Researcher: The target is a DUF306 domain-containing protein from Sorangium cellulosum: MLALLLAIPCYGVPVTASEHDRLASNRLAGTQWVLVSFVEGTTESALPQGTNSTLKFSAGEPPLASGHAGCNWYHGSYRVERDRLSFGPIATTRMACLSEATAQHEPRYLRALETAGVFEVTPGRLTISYGEGRGVLVFRRA

The starting binder is a nanobody, numbered sequentially rather than by an antibody scheme: QVQLVESGGGLVQAGGSLRLSCAASGSLEDVIMMGWYRQAPGKQRELVAAIIGNRIKVYADSVKGRFTLSRDNAKNTVYLQMNSLKPEDTAVYYCNVKLDGRYWGQGTQVTVSS

This is the structural model for those sequences.
């Protein structure tokens, strides 16, 4: 009976068309990434030597993003709507960073996530614009 | 294993136009950045214009409004349309692709006479 409704155009709307559309459109779910650089205008900034930032998107519910920001772990919810990405409040561990460069990097990275907007994804690359287009986070697949 | 071949440089009067082309061999599916750098005599190489991922274009302030970057994915080629050229645009222009490393073309000379 339910399968018959899916075959009929328009009015047997399957119970979860909105949910199926959301799941089908979430191209980030189950993916993991390593930050390569920030790009602002024509300036590309690499990470400080010895610093890594990572980003994992859970496949489950609730949709959680997590990773390493530089010296602290972080997590928060995420939402994908077409080509836009946003994060809920981000929680972190509270370890002191061993280098000043990493200590400056970490809040820059997390602040970029908090202002995330348009993203593009391929099998091996993720880009996330931030700061209302001021910059771009560039990731490669983990 | 990406090779880049630039073309379209030359000599042009100030106010004129040139179109640079960069044909790439190999897959650009996961390209991080693709674009153009330039190096004038006695100066460091600088980024002129690039596409980040597939659609985000960035331009040096000195060329905004005059230069337009485009890509033809079917031909695996990126173009730099340079309009309203000035003597200070004189440089060797290099195509660059960033994947898991950086790949460079041989360079093409652009000379703008006043």
């Amino acid at each position: 009976m339910l399968a018959l409704l899916l075959a009929i155009p328009c009015y047997g709307v399957p119970v979860t068309a909105s949910e199926h559309d959301r799941l089908a459109s979430n191209r980030l779910a189950g993916t993991q990434w390593v930050l390569v650089s920030f790009v602002e205008g024509t300036t590309e900034s690499a990470l400080p030597q010895g610093t890594n930032s990572t980003l994992k998107f859970s496949a489950g519910e609730p949709p959680l993003a997590s990773g390493h920001a530089g010296c602290n772990w972080y997590h928060g919810s995420y939402r994908v709507e077409r080509d836009r990405l946003s994060f809920g409040p981000i929680a972190t561990t509270r370890m002191a960073c061993l280098s000043e460069a990493t200590a400056q990097h970490e809040p820059r990275y997390l602040r970029a996530l908090e202002t995330a907007g348009v993203f593009e994804v391929t099998p091996g690359r993720l880009t996330i614009s931030y700061g209302e287009g001021r910059g771009v986070l560039v990731f490669r697949r983990a | 294993q990406v090779q880049l071949v630039e073309s379209g440089g030359g000599l042009v009067q100030a106010g004129g136009s040139l179109r640079l082309s960069c044909a790439a061999s190999g897959s650009l599916e996961d390209v991080i950045m693709m674009g153009w750098y330039r190096q004038a005599p006695g100066k460091q190489r600088e980024l002129v214009a690039a596409i980040i991922g597939n659609r985000i274009k960035v331009y040096a302030d000195s060329v905004k409004g005059r230069f337009t970057l485009s890509r033809d994915n079917a031909k695996n080629t990126v173009y730099l349309q340079m309009n309203s050229l000035k003597p200070e645009d004189t440089a060797v222009y290099y195509c660059n692709v960033k994947l898991d490393g950086r790949y460079w073309g041989q360079g093409t000379q652009v000379t703008v006479s006043s």

Where do they meet?

Modeller: Mostly on the target's strands, where V39, V136 and V138 offer a hydrophobic surface to binder I32, I52 and I56. The site also has charged residues: target D83, E120, E44 and R125. All structures and binding changes here are computed predictions, not measurements.

Researcher: Where does the variant with R to Y at position 55 stand relative to the starting binder?

Modeller: Far behind in predicted binding, so the start remains the running best. In CDR2, R55 forms salt bridges with target D83 and E120. Tyrosine keeps the packing and backbone hydrogen bond to E120 but loses the bridges, suggesting that the positive charge matters.

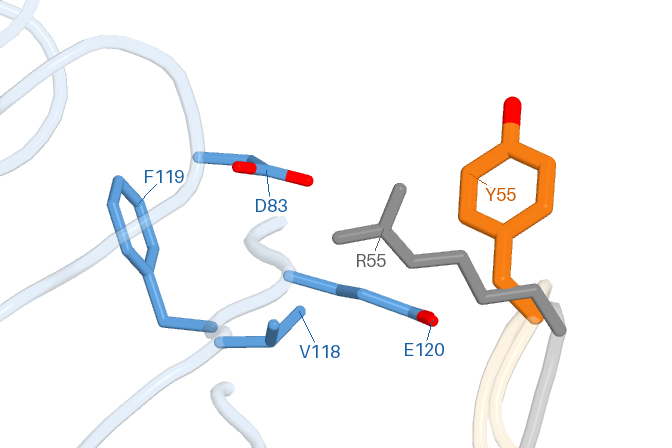
R to Y at position 55 near target D83 and E120, with the old side chain gray, the new one orange and target residues blue. Dashes in these pictures mark polar contacts in a single prediction; a bond that most other predictions lack is treated as absent in the text.

Researcher: Do D to T at position 30 and I to G at position 56 together make a weaker binder?

Modeller: Yes, a much weaker one is predicted. D30 in CDR1 hydrogen-bonds to target T122 and the G124 backbone, while I56 in CDR2 rests against target V136. The variant cannot be placed reliably. Altered hydrogen bonding or the missing hydrophobic side chain could be responsible.

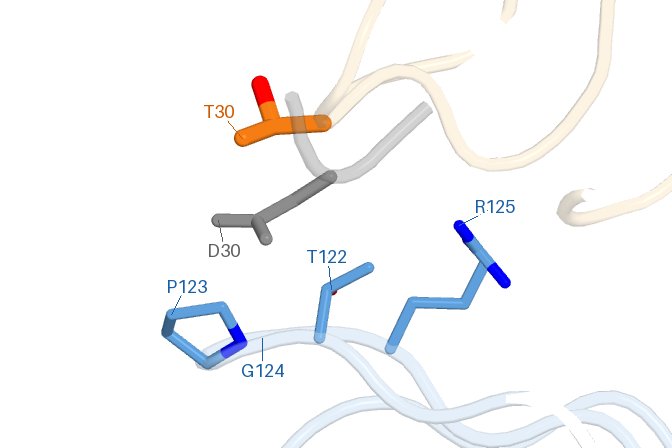
D to T at position 30, with the variant laid onto the earlier pose, near target T122 and G124.

Researcher: Would you expect K to N at position 98 to destabilise the complex?

Modeller: Yes, the predicted loss is large. K98 in CDR3 lies against target E44 and forms a salt bridge with it. No dependable binding arrangement emerges with asparagine, which is shorter and uncharged and probably cannot replace that pairing.

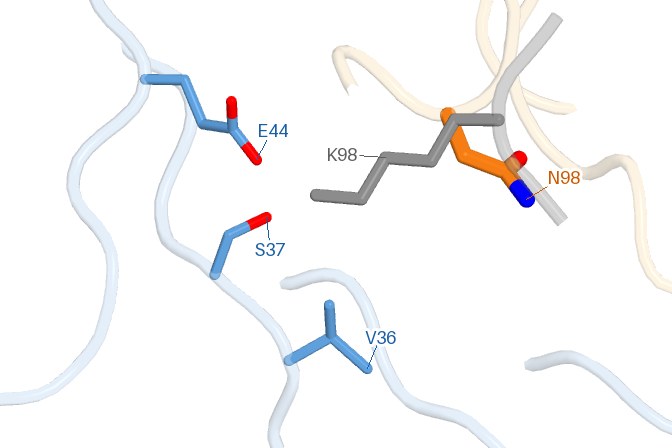
K to N at position 98, near target V36, S37 and E44.

Researcher: How does N to I at position 54 compare with the running best?

Modeller: It is predicted to fall far behind. N54 in CDR2 has a backbone hydrogen bond to target E120, and the variant's placement is uncertain. A branched, nonpolar side chain may be poorly suited to the charged surroundings of target E120 and R125.

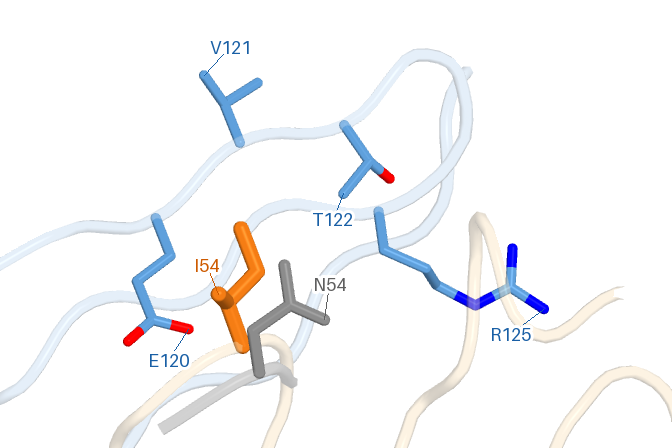
N to I at position 54, near target E120, T122 and R125.

Researcher: Does I to M at position 32 weaken binding?

Modeller: No, predicted binding is stronger, and this variant becomes the running best. In CDR1, I32 contacts target V138, whereas methionine also reaches V36 and R140. Its longer, flexible chain seems to cover the strands better, although binder E29 loses its contact with target P123.

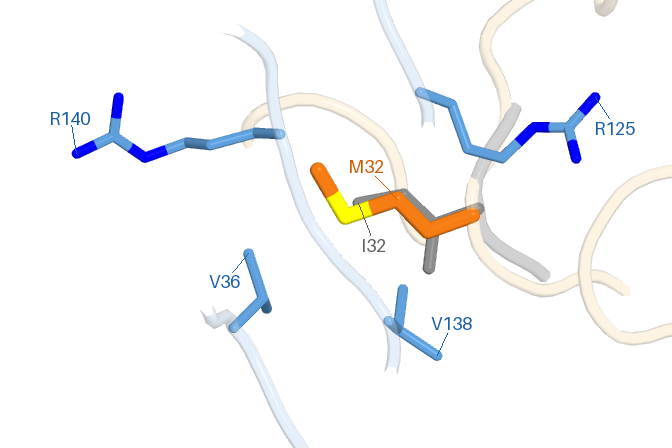
I to M at position 32, near target V36, V138 and R140.

Researcher: With M32 carried forward, would V to L at position 58 destabilise the complex?

Modeller: Yes, severely, according to the prediction. V58 in CDR2 sits against target G41, but leucine only grazes G41 and V39. Valine's compact shape probably fits this loop better, and a new contact between binder I52 and target T127 does not make up the difference.

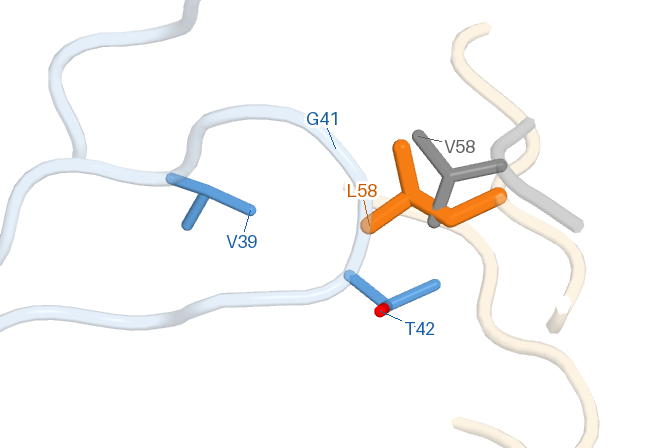
V to L at position 58, near target V39, G41 and T42.

Researcher: Where does M to S at position 33 leave the binder?

Modeller: About level with the running best in modelled binding, so the mutation is not kept. M33 in CDR1 only brushes target E44, and serine makes no lasting contact, so there is apparently little to lose. Binder E29 regains its contact with target P123.

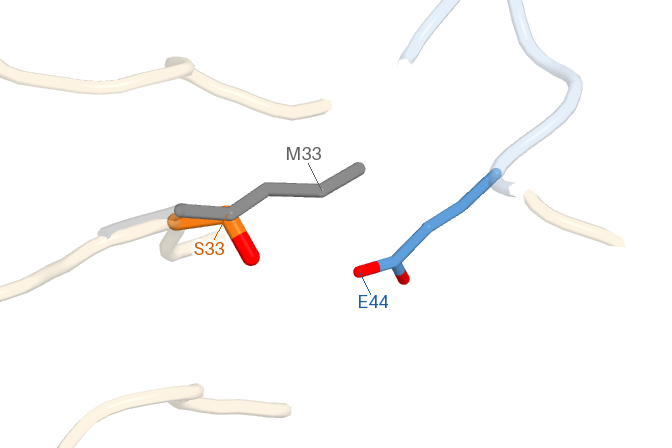
M to S at position 33, near target E44.

Researcher: Is binding weaker with G to P at position 53 and N to Y at position 54?

Modeller: Yes, it is computed to be far weaker. G53 in CDR2 lightly touches target E120, R125 and T127, and binder N54 has its backbone bond to E120. The new contacts cannot be trusted. Proline restricts the backbone and tyrosine adds bulk, so either could disturb the loop.

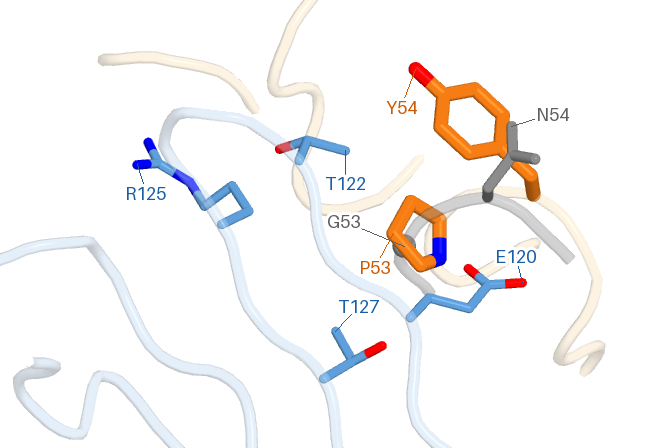
G to P at position 53 and N to Y at position 54, near target E120, R125 and T127.

Researcher: Would you expect G to L at position 53, alone, to destabilise the complex?

Modeller: Yes, I would expect a much less stable complex. Glycine's light contacts give way to an uncertain placement. There may be no room for a side chain here, or the loop may need a backbone shape that glycine adopts most easily.

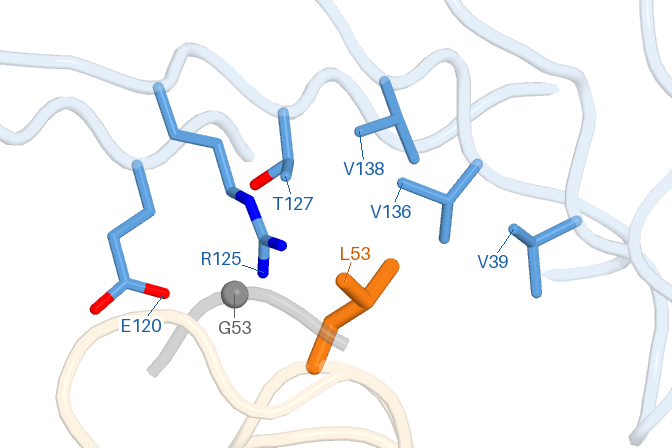
G to L at position 53, near target E120, R125, T127 and V138.

Researcher: Where does the variant with R to E at position 55 and R to P at position 102 stand?

Modeller: Far behind the running best, as modelled. E55 keeps the packing and backbone bond to target E120, but its negative charge cannot bridge to D83 or E120. In CDR3, P102 loses arginine's salt bridge to target E44 and makes no steady contact. Both losses plausibly contribute, in unknown shares.

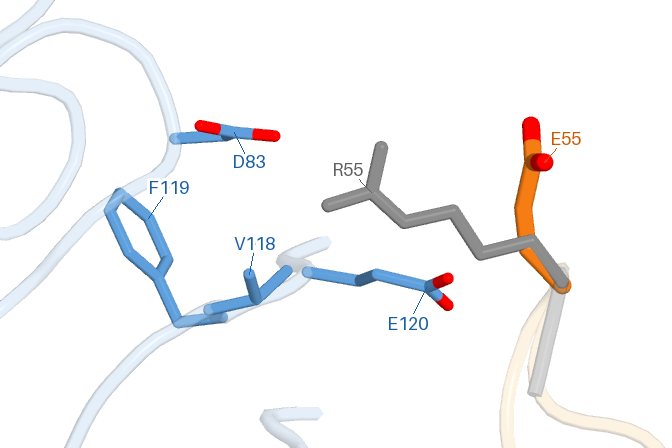
R to E at position 55, near target D83 and E120.

Researcher: Do G to H at position 53 and R to Y at position 55 weaken binding?

Modeller: Yes, predicted binding drops sharply. The variant has no well-defined position on the target. Histidine might crowd the spot where glycine skims target R125 and T127, while tyrosine lacks the charge that pairs with target D83 and E120.

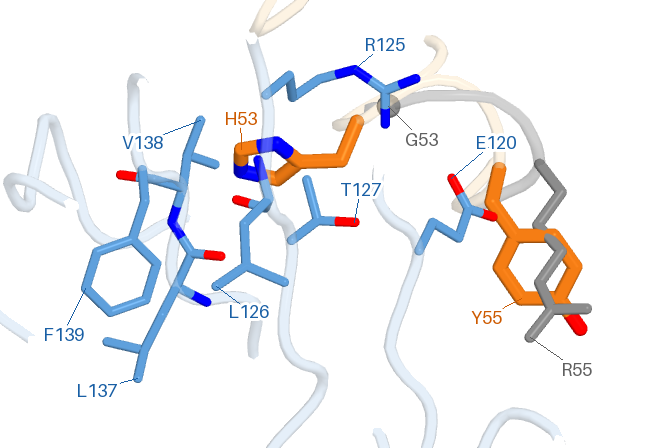
G to H at position 53 and R to Y at position 55, laid onto the earlier pose, near target E120, R125 and T127.

Researcher: Would R to Y at position 55 by itself destabilise the complex now that M32 is present?

Modeller: Yes, the complex is predicted to be less stable than the running best. Tyrosine still leans on target E120, but the salt bridges to D83 and E120 disappear, and this time so does the backbone hydrogen bond. Arginine is favored with either residue at position 32.

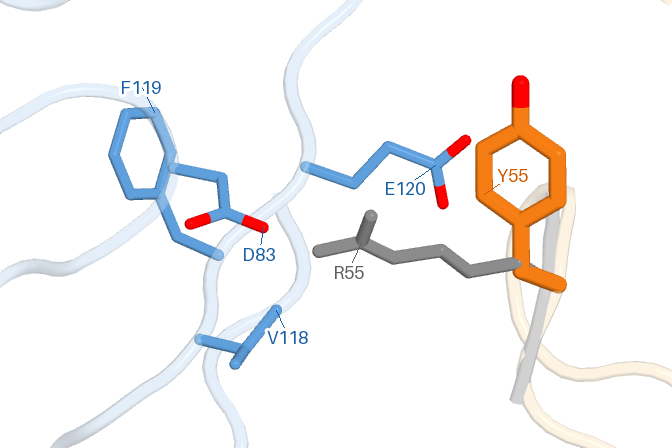
R to Y at position 55, near target D83, F119 and E120.

Researcher: How does M to Y at position 32 with V to I at position 58 compare with the running best?

Modeller: It trails by a wide predicted margin. Y32 keeps target V138, contacts R125 and hydrogen-bonds to E44, but gives up V36 and R140. I58 trades valine's packing for glancing contacts with target V39, G41 and T42, while binder I52 gains target T127. That resembles the L58 variant, though neither mutation is isolated here.

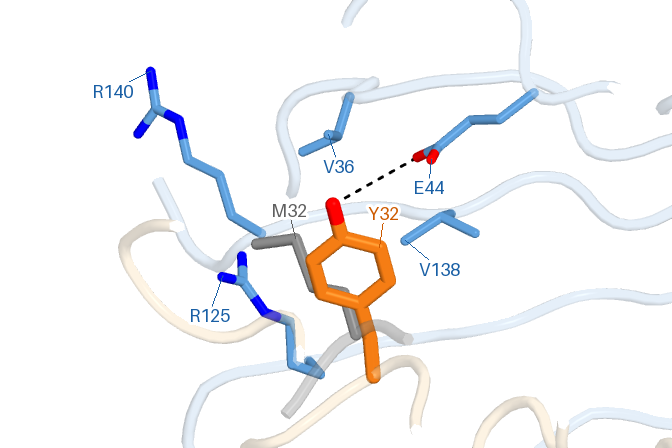
M to Y at position 32, near target V36, E44, R125, V138 and R140.

Researcher: Does G to N at position 53 make a weaker binder?

Modeller: Yes, far weaker in the prediction. Glycine's slight contacts with target E120, R125 and T127 again give way to an unresolved arrangement. Since polar asparagine fares like nonpolar leucine, space or backbone shape is a likelier cause than polarity.

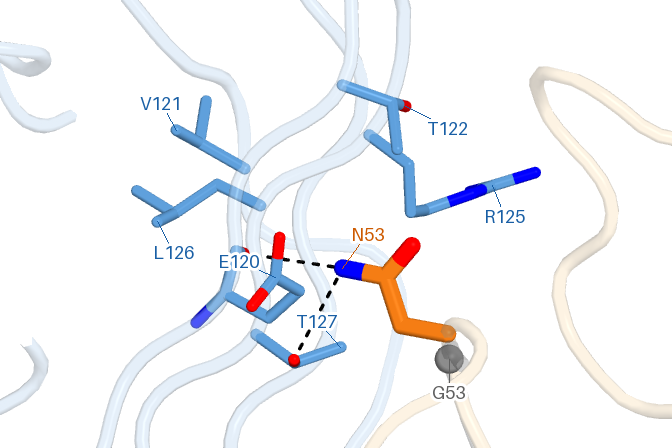
G to N at position 53, near target E120, R125 and T127.

Researcher: Would you expect M to I at position 33 with N to D at position 54 to destabilise the complex?

Modeller: No, it is predicted to be stabilised, and both mutations are kept. I33 packs against target E44, which methionine only brushes, and binder K98 gains a contact with target V36. D54 retains the backbone bond to target E120 and adds a salt bridge to R125, though it brings a negative charge close to E120. The gains seem to outweigh that repulsion, but neither mutation can be credited alone.

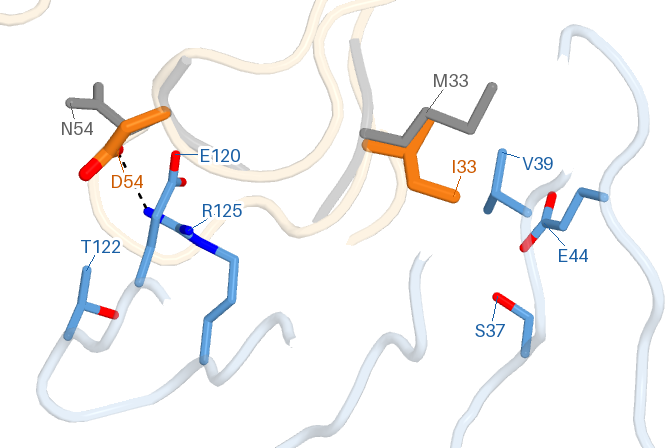
N to D at position 54 and M to I at position 33, near target E44, E120 and R125.

Researcher: Which design is best overall?

Modeller: The one carrying M32, I33 and D54, which has a confidently modelled interface and is predicted to bind far better than the start: QVQLVESGGGLVQAGGSLRLSCAASGSLEDVMIMGWYRQAPGKQRELVAAIIGDRIKVYADSVKGRFTLSRDNAKNTVYLQMNSLKPEDTAVYYCNVKLDGRYWGQGTQVTVSS

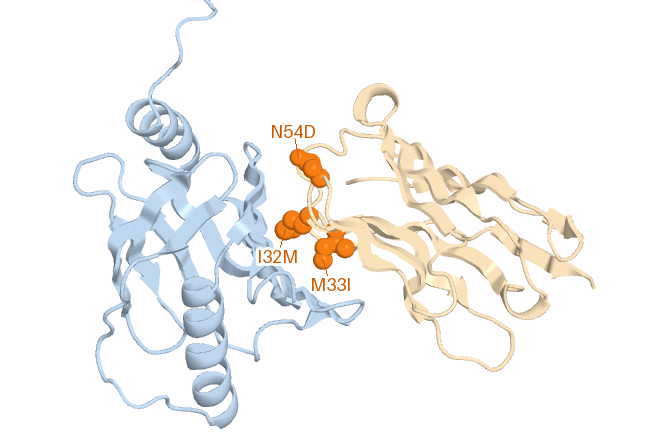
The final complex, with the target pale blue, the binder pale orange and side chains that differ from the start as orange spheres.

Researcher: What does this target want from a binder?

Modeller: The predictions favor complementary charges around well-fitted hydrophobic contacts. Binder R55 pairs with target D83 and E120, and binder K98 and R102 with target E44. An acidic D54 facing target R125 is favored in combination with I33 against target E44.

For packing, they favor flexible methionine at position 32 across target V36, V138 and R140, and compact valine at position 58 against target G41. The best design also retains I52 and I56 on the target's valines and D30 bonded to target T122 and G124, though no variant tests these individually.

They argue against removing the positive charge at binder position 55 or 98, enlarging position 58, or putting a bulky nonpolar residue at position 54. They also favor keeping glycine at position 53: its contacts are slight, yet every variant that replaces it is predicted to bind far worse.